User: The target is a fimbrial protein from Enterobacterales.

Target sequence: ALPSAGSTAAATKFTIKLINCPTTVTAASVKFDAESYLGDDSVIKLKQETGVATGVGIQITDDVNTIIPLFTASKTYPLKNGVENSLDFRARYIAKSDTVTTGPANGTAKFTINYN

Starting nanobody, numbered sequentially along the chain: QVQLVESGGGVVQPGRSLRLSCAASGSTSNIIIMGWYRQAPGKQRELVASILVADGTTNYADSVKGRFTISRDNSKNTMYLQMNSLKPEDTAVYYCYADVIEVTGDGYLDFYIYWGQGTQVTVSS

The two are predicted to dock like this:
Amino acid sequence: ALPSAGSTAAATKFTIKLINCPTTVTAASVKFDAESYLGDDSVIKLKQETGVATGVGIQITDDVNTIIPLFTASKTYPLKNGVENSLDFRARYIAKSDTVTTGPANGTAKFTINYN
Amino acid sequence: QVQLVESGGGVVQPGRSLRLSCAASGSTSNIIIMGWYRQAPGKQRELVASILVADGTTNYADSVKGRFTISRDNSKNTMYLQMNSLKPEDTAVYYCYADVIEVTGDGYLDFYIYWGQGTQVTVSS
Repeated sequence: ALPSAGSTAAATKFTIKLINCPTTVTAASVKFDAESYLGDDSVIKLKQETGVATGVGIQITDDVNTIIPLFTASKTYPLKNGVENSLDFRARYIAKSDTVTTGPANGTAKFTINYN
Repeated sequence: QVQLVESGGGVVQPGRSLRLSCAASGSTSNIIIMGWYRQAPGKQRELVASILVADGTTNYADSVKGRFTISRDNSKNTMYLQMNSLKPEDTAVYYCYADVIEVTGDGYLDFYIYWGQGTQVTVSS
């Protein structure tokens, strides 16, 4: 059975790799933009398609599990000059209803890198 | 793109075992979860088991806990489902799936699910 509202699946790590960073910057943050789940900016709404899972969305955190709301910059990550930098994030599915249905759970978000 | 190919299905008697395999190819470095769904005739597709690629965390449907074991061989991008103590209720088409997160150079984060073609498991006397 699927979890109740507020429940989360185990988070899965993903990485945004920065190549060719400007040599004058020392840090970066990331902002994620997507359609919110019913006005909750902490949860990405799934792509609407036939049979899509209901009552569930996608949540992004930084590498220390701090939730990154949509439209809001993450914490800053330090950058090293002259090398590829990896910014680690986590994503998880989160139940937003006590009644969750199974199905496709695709989604998308635009991200923007802010250099400091 | 990720391609998934299942194998290992068949017809077995109750109480016996089968081992399913799912080989992944293509852009496999972006796979974050692999797992199995099954679908019996006239029923909805249901989650059987999943495994998180990064740390091996597993999840099982209550109906298969203690009988089925999911595992993964990182070197081969192959996932396995060991199915012990099979029951007639386990009869279904078993589908491998993979959850993929893609980070594009265009500034998009995309979540996809890829499915295999399915392999039939039939448990009957």

All structures and binding effects here are computed predictions, not measurements.

What does V103F do in the binder's CDR3?

Expert: It ranks lower, so the starting design remains the parent. Val103 rests against the target's Ile16 and Phe111, both hydrophobic strand residues. With phenylalanine, the complex cannot be modelled reliably. The ring is also hydrophobic, but may be too large for a spot that suits compact valine.

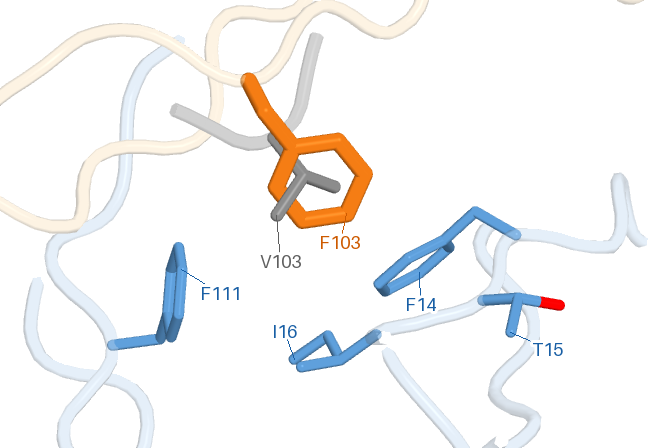
V103F is shown beside the target's Phe14, Ile16 and Phe111, with the old side chain gray, the new one orange and target residues blue. The close-ups each come from a single predicted structure, whose polar contacts are dashed; the text goes by what most predictions agree on, which may be fewer bonds.

User: What about Y108W, in the same loop?

Expert: The substitution is predicted to be tolerated, with no gain, and is not kept. The binder's Tyr108 lies against the target's Lys110. Tryptophan preserves that contact and also reaches the target's Ala109. Either flat ring can plausibly cover the hydrocarbon part of the lysine side chain.

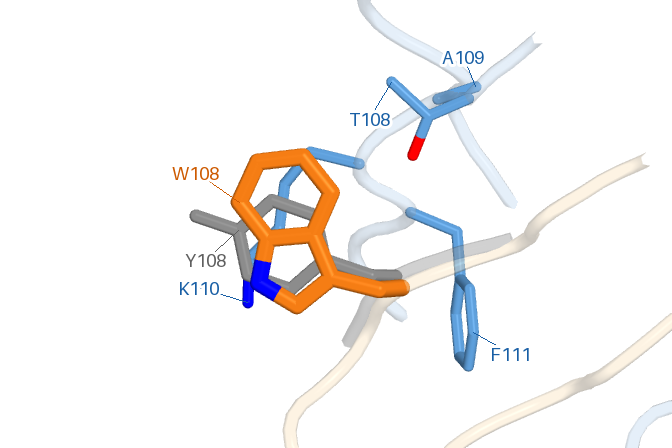
Y108W is shown with target residues Thr108 to Phe111.

User: And Y108R?

Expert: The modelled interaction gets weaker, and the parent keeps tyrosine. No dependable binding arrangement emerges with arginine. It removes the ring next to the target's Lys110 and would bring like charges together, either of which could hurt.

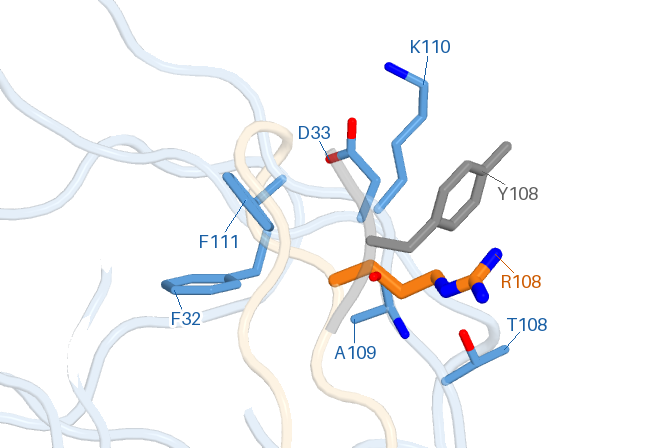
The Y108R variant is laid onto the parent's pose, near the target's Asp33 and Lys110.

User: How does L109P fare, one position along?

Expert: It is a predicted loss and is dropped. The binder's Leu109 contacts the target's Phe14 and Phe32, while its backbone hydrogen-bonds to the target's Thr108 and to the backbone of its Ala109. Proline leaves the docking uncertain. It lacks both leucine's reach and an amide hydrogen, so it could spoil the packing and the backbone pairing.

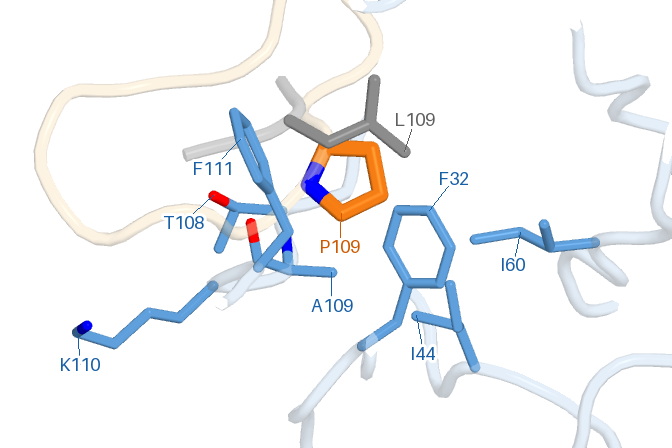
The L109P variant is overlaid on the parent's pose, near the target's Phe32, Thr108 and Ala109.

User: What happens with L109N?

Expert: This ranks lower too, again without a trustworthy complex, so leucine stays. Asparagine retains the backbone amide hydrogen but would put a polar group beside the target's Phe14 and Phe32. Together with proline, this suggests that leucine's hydrophobic side chain matters in its own right.

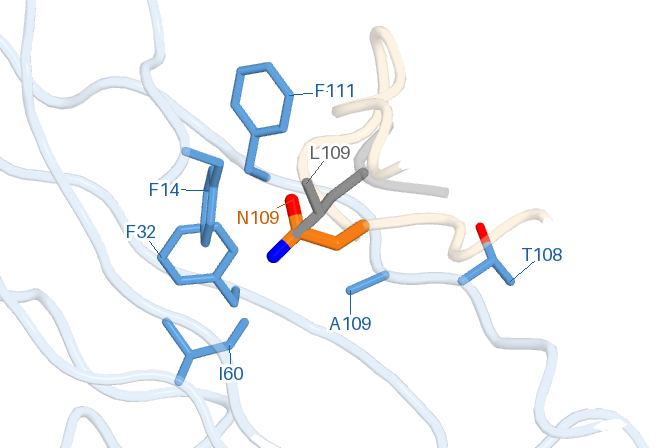
The L109N variant is superimposed on the parent's pose, with the target's Phe14, Phe32 and Ile60.

User: Back at binder position 108, what does Y108N do?

Expert: It is predicted to be damaging and is set aside. The short, neutral asparagine offers little surface to replace tyrosine's against the target's Lys110, and the binder's placement becomes unreliable. Charge repulsion therefore cannot explain every loss at this position.

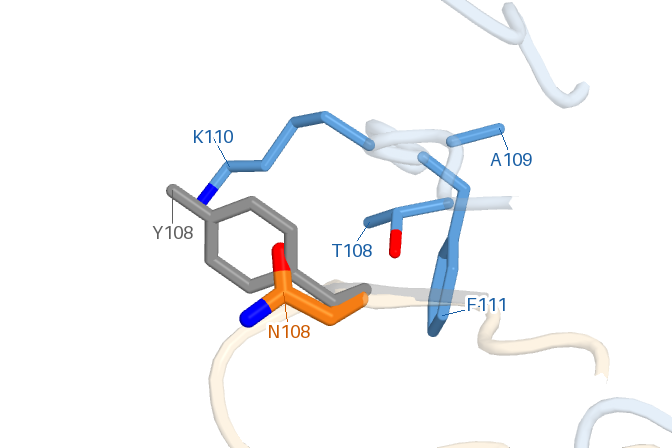
Y108N is drawn alongside the target's Ala109 and Lys110.

User: And Y108K?

Expert: The result is a predicted loss, leaving the parent unchanged. Lysine gives no convincing docked structure and, like arginine, may repel the target's Lys110. What the arginine, asparagine and lysine variants share is the absence of an aromatic ring.

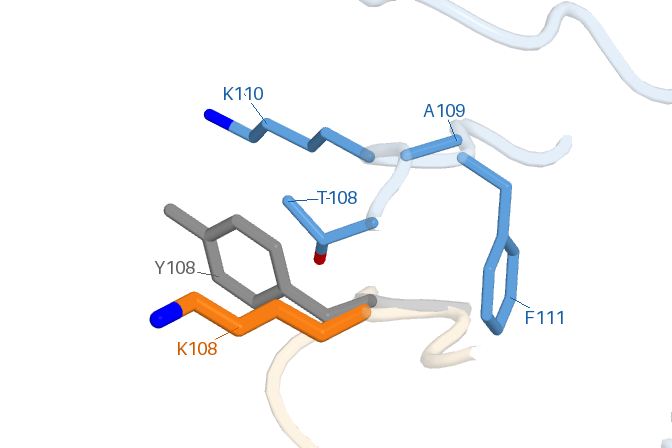
Y108K appears next to target residues Thr108 to Phe111.

User: What does I33V do in CDR1?

Expert: The modelled interaction gets stronger, and this variant becomes the parent. The binder's Ile33 only grazes the target's Thr12, as does valine, which is one carbon smaller. The contacts do not explain the gain.

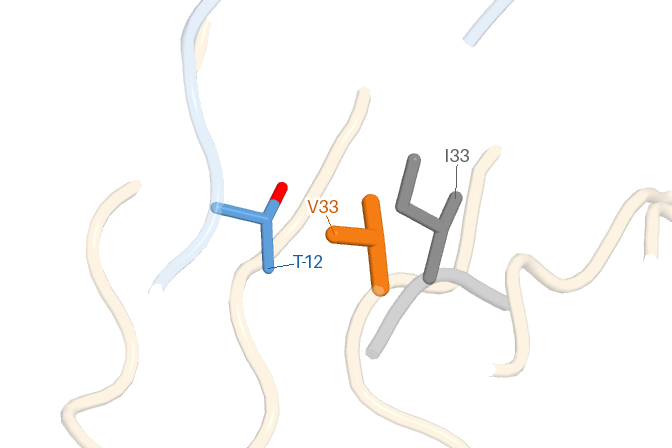
I33V is shown with the target's Thr12.

User: What comes of Y112I in CDR3?

Expert: It ranks higher and is carried forward with I33V. The binder's Tyr112 leans on Asn106 in a target loop, whereas isoleucine hardly reaches it. New contacts appear elsewhere: the binder's Ile32, framework Leu47 and Leu52 meet the target's Tyr93, Thr102 and Ala9, respectively. Removing the large ring may let the nanobody settle more closely across its face.

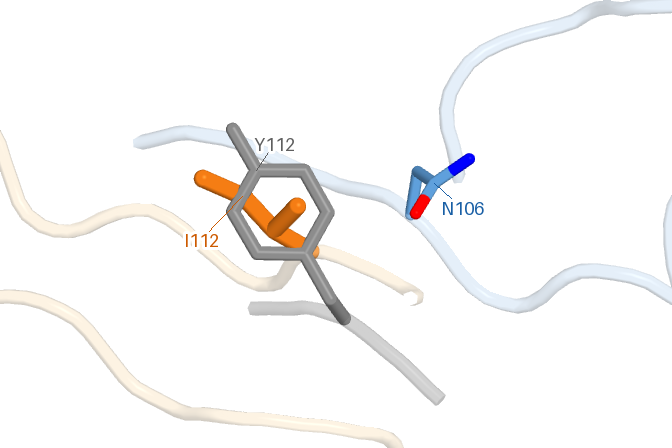
Y112I is shown beside the target's Asn106.

User: How does this round go with D55Y, in CDR2?

Expert: It brings a large predicted loss and is rejected. Aspartate and tyrosine both contact Ala10 in a target loop. However, the binder's Ile32, Leu47 and Ala54 lose their contacts with the target's Tyr93, Thr102 and Ala10, respectively, although its Val103 regains contact with the target's Ile16. The bulky ring may disturb how the whole face sits.

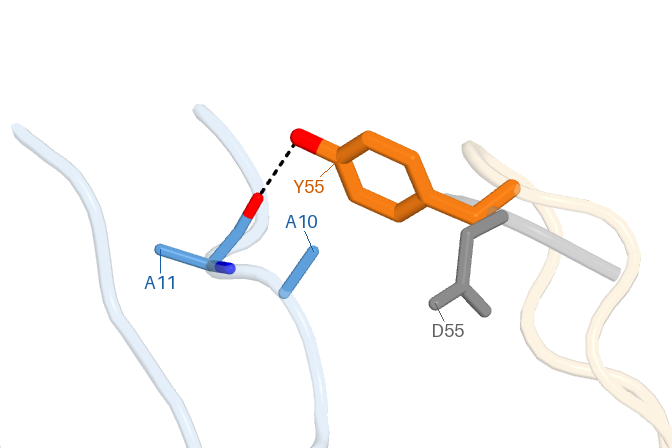
D55Y is drawn with the target's Ala10 and Ala11.

User: What about D99W, near the start of CDR3?

Expert: The modelled interaction gets much weaker, so aspartate stays. The binder's Asp99 hydrogen-bonds to the target's Tyr93. Tryptophan also bonds to it and presses against the target's Thr12, Ala91, Arg92 and Tyr93, but the nanobody shifts. Some contacts form elsewhere, while those of the binder's Ile32, Leu47 and Leu52 that arrived with Y112I vanish. The large ring seems to gain local contact at the expense of overall fit.

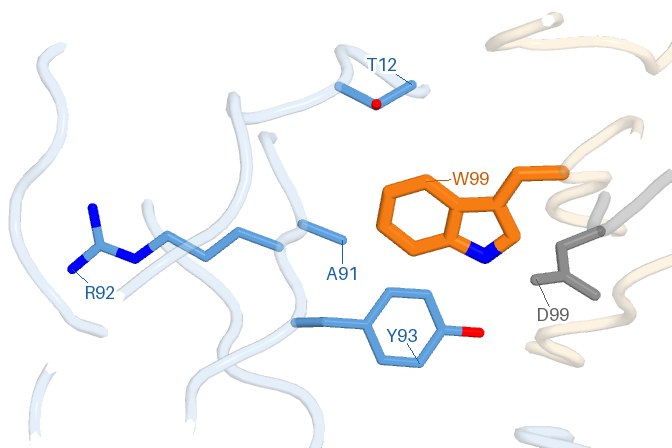
D99W is shown among the target's Thr12, Ala91, Arg92 and Tyr93.

User: And I113R, toward the other end of CDR3?

Expert: This is predicted to be advantageous, and it joins I33V/Y112I in the parent. The binder's Ile113 hydrogen-bonds through its backbone to the target's Asn106. Arginine keeps that bond and adds one to the backbone of the target's Gly103, probably because its long, polar side chain can reach an exposed carbonyl in that loop. The binder's Val103 and Phe111 also pick up contacts with the target's Ile16 and Asn106, respectively.

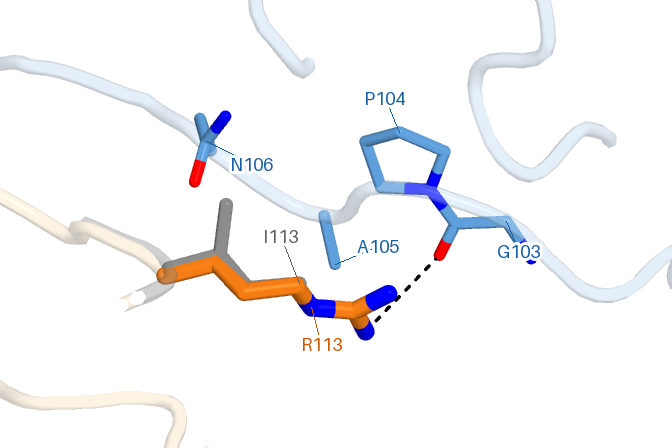
I113R is shown with the target loop from Gly103 to Asn106.

User: What does A54T do in CDR2?

Expert: It ranks below the parent and is not retained. The binder's Ala54 sits against the target's Ala10, whereas threonine meets the target's Thr12 instead. The contact between binder Val103 and target Ile16 is also lost. Even modest branching may upset the fit here.

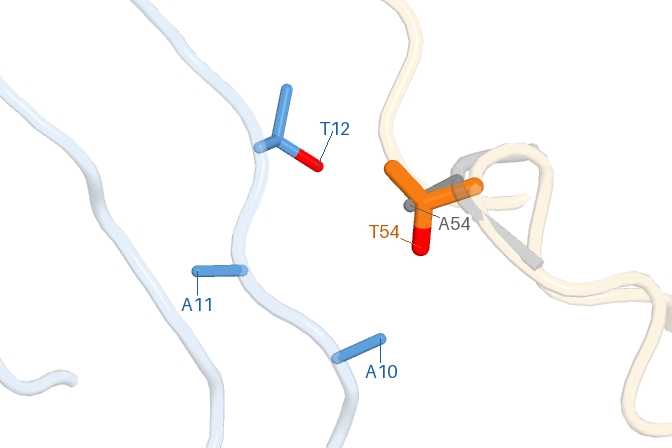
A54T appears with the target's Ala10, Ala11 and Thr12.

User: What is the effect of D110G in CDR3?

Expert: The ranking is essentially unchanged, and the parent keeps aspartate. The binder's Asp110 hydrogen-bonds to the target's Thr108, while glycine merely brushes the target's Gly107. That bond appears dispensable, perhaps because water can satisfy the same polar groups.

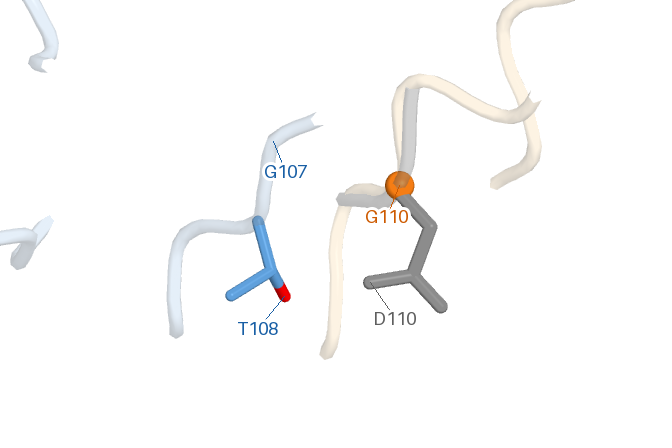
D110G is shown near the target's Gly107 and Thr108.

User: How does Y108F compare?

Expert: It ranks level with the parent and is not adopted. Phenylalanine lies against the target's Lys110 as tyrosine does, although the binder's Phe111 loses contact with the target's Asn106. With tryptophan also tolerated, the ring seems to matter and the hydroxyl does not.

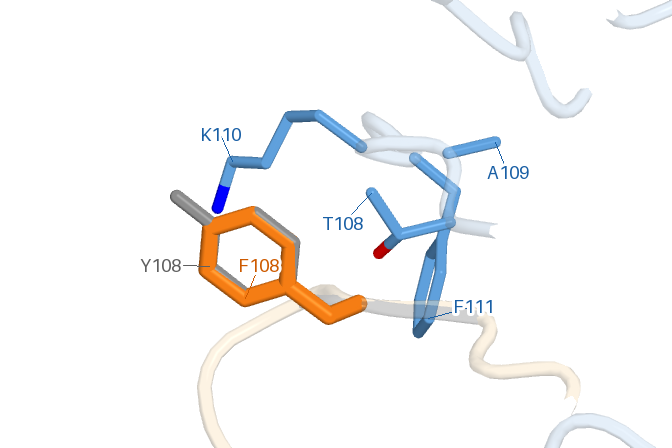
Y108F is drawn with target residues Thr108 to Phe111.

User: What happens with F111M in the binder's CDR3?

Expert: It is predicted to be severely damaging, so phenylalanine stays. The ring nestles among the target's Ile58, Ala91, Asn106 and Gly107, and the residue's backbone hydrogen-bonds to that of Gly107. Methionine keeps the bond and the Ile58 contact and reaches the target's Tyr93, but loses the other packing. A new contact between binder Val103 and target Phe14 does not compensate. The site seems to need a broad, rigid shape as well as hydrophobicity.

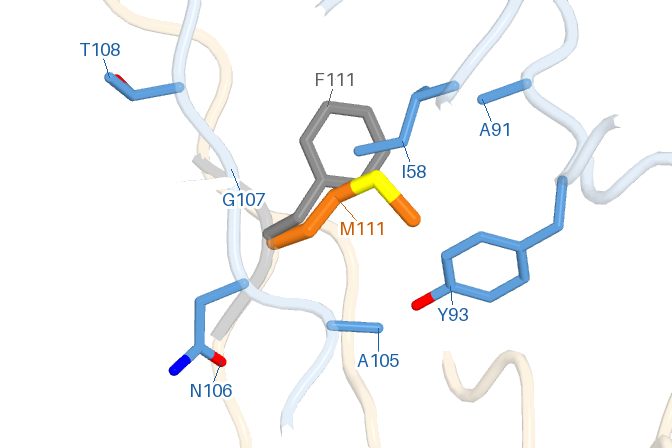
F111M is shown with target residues including Ile58, Ala91, Tyr93 and Gly107.

User: And L52W in CDR2?

Expert: It is predicted to be neutral, and the parent retains leucine. The binder's Leu52 touches the target's Ala9 and Ala10. Tryptophan keeps Ala9 but trades Ala10 for the target's Tyr93, and the binder's Ala54 also loses Ala10. The gains and losses may simply cancel.

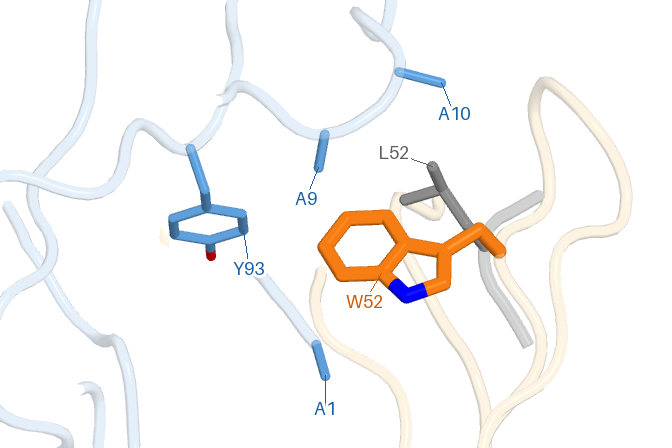
L52W is shown with the target's Ala1, Ala9, Ala10 and Tyr93.

User: Which design ranks highest overall?

Expert: The one carrying I33V/Y112I/I113R. It ranks far above the starting nanobody, and its interface is modelled with confidence.

Its sequence is: QVQLVESGGGVVQPGRSLRLSCAASGSTSNIIVMGWYRQAPGKQRELVASILVADGTTNYADSVKGRFTISRDNSKNTMYLQMNSLKPEDTAVYYCYADVIEVTGDGYLDFIRYWGQGTQVTVSS

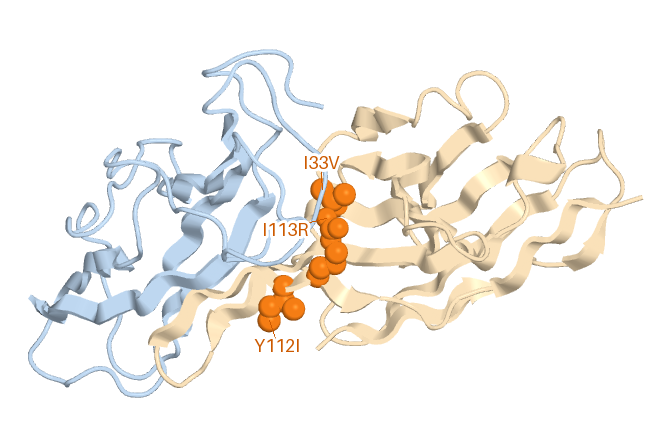
The whole final complex is shown with the target pale blue, the binder pale orange and the side chains that differ from the start as orange spheres.

User: What does this target want from a binder?

Expert: The predictions favor a CDR3 that runs alongside the target's strand from Gly107 to Phe111, pairing with it through the backbones of binder Gly107, Leu109 and Phe111. Hydrophobic side chains support that pairing: the binder's Leu109 meets the target's Phe14, Phe32 and Ile60, its Phe111 meets Ile58 and Ala91, and its compact Val103 meets Ile16 and Phe111. Binder position 108 is best aromatic, lying against the target's Lys110.

Around that core, the models prefer arginine at binder position 113, reaching the backbone of the target's Gly103, along with the smaller Val33 and Ile112. Binder positions 52 and 110 show some latitude.

The predictions argue against added bulk at binder positions 54, 55, 99 and 103, non-aromatic polar residues at 108, proline or asparagine at 109, and methionine in place of the ring at 111.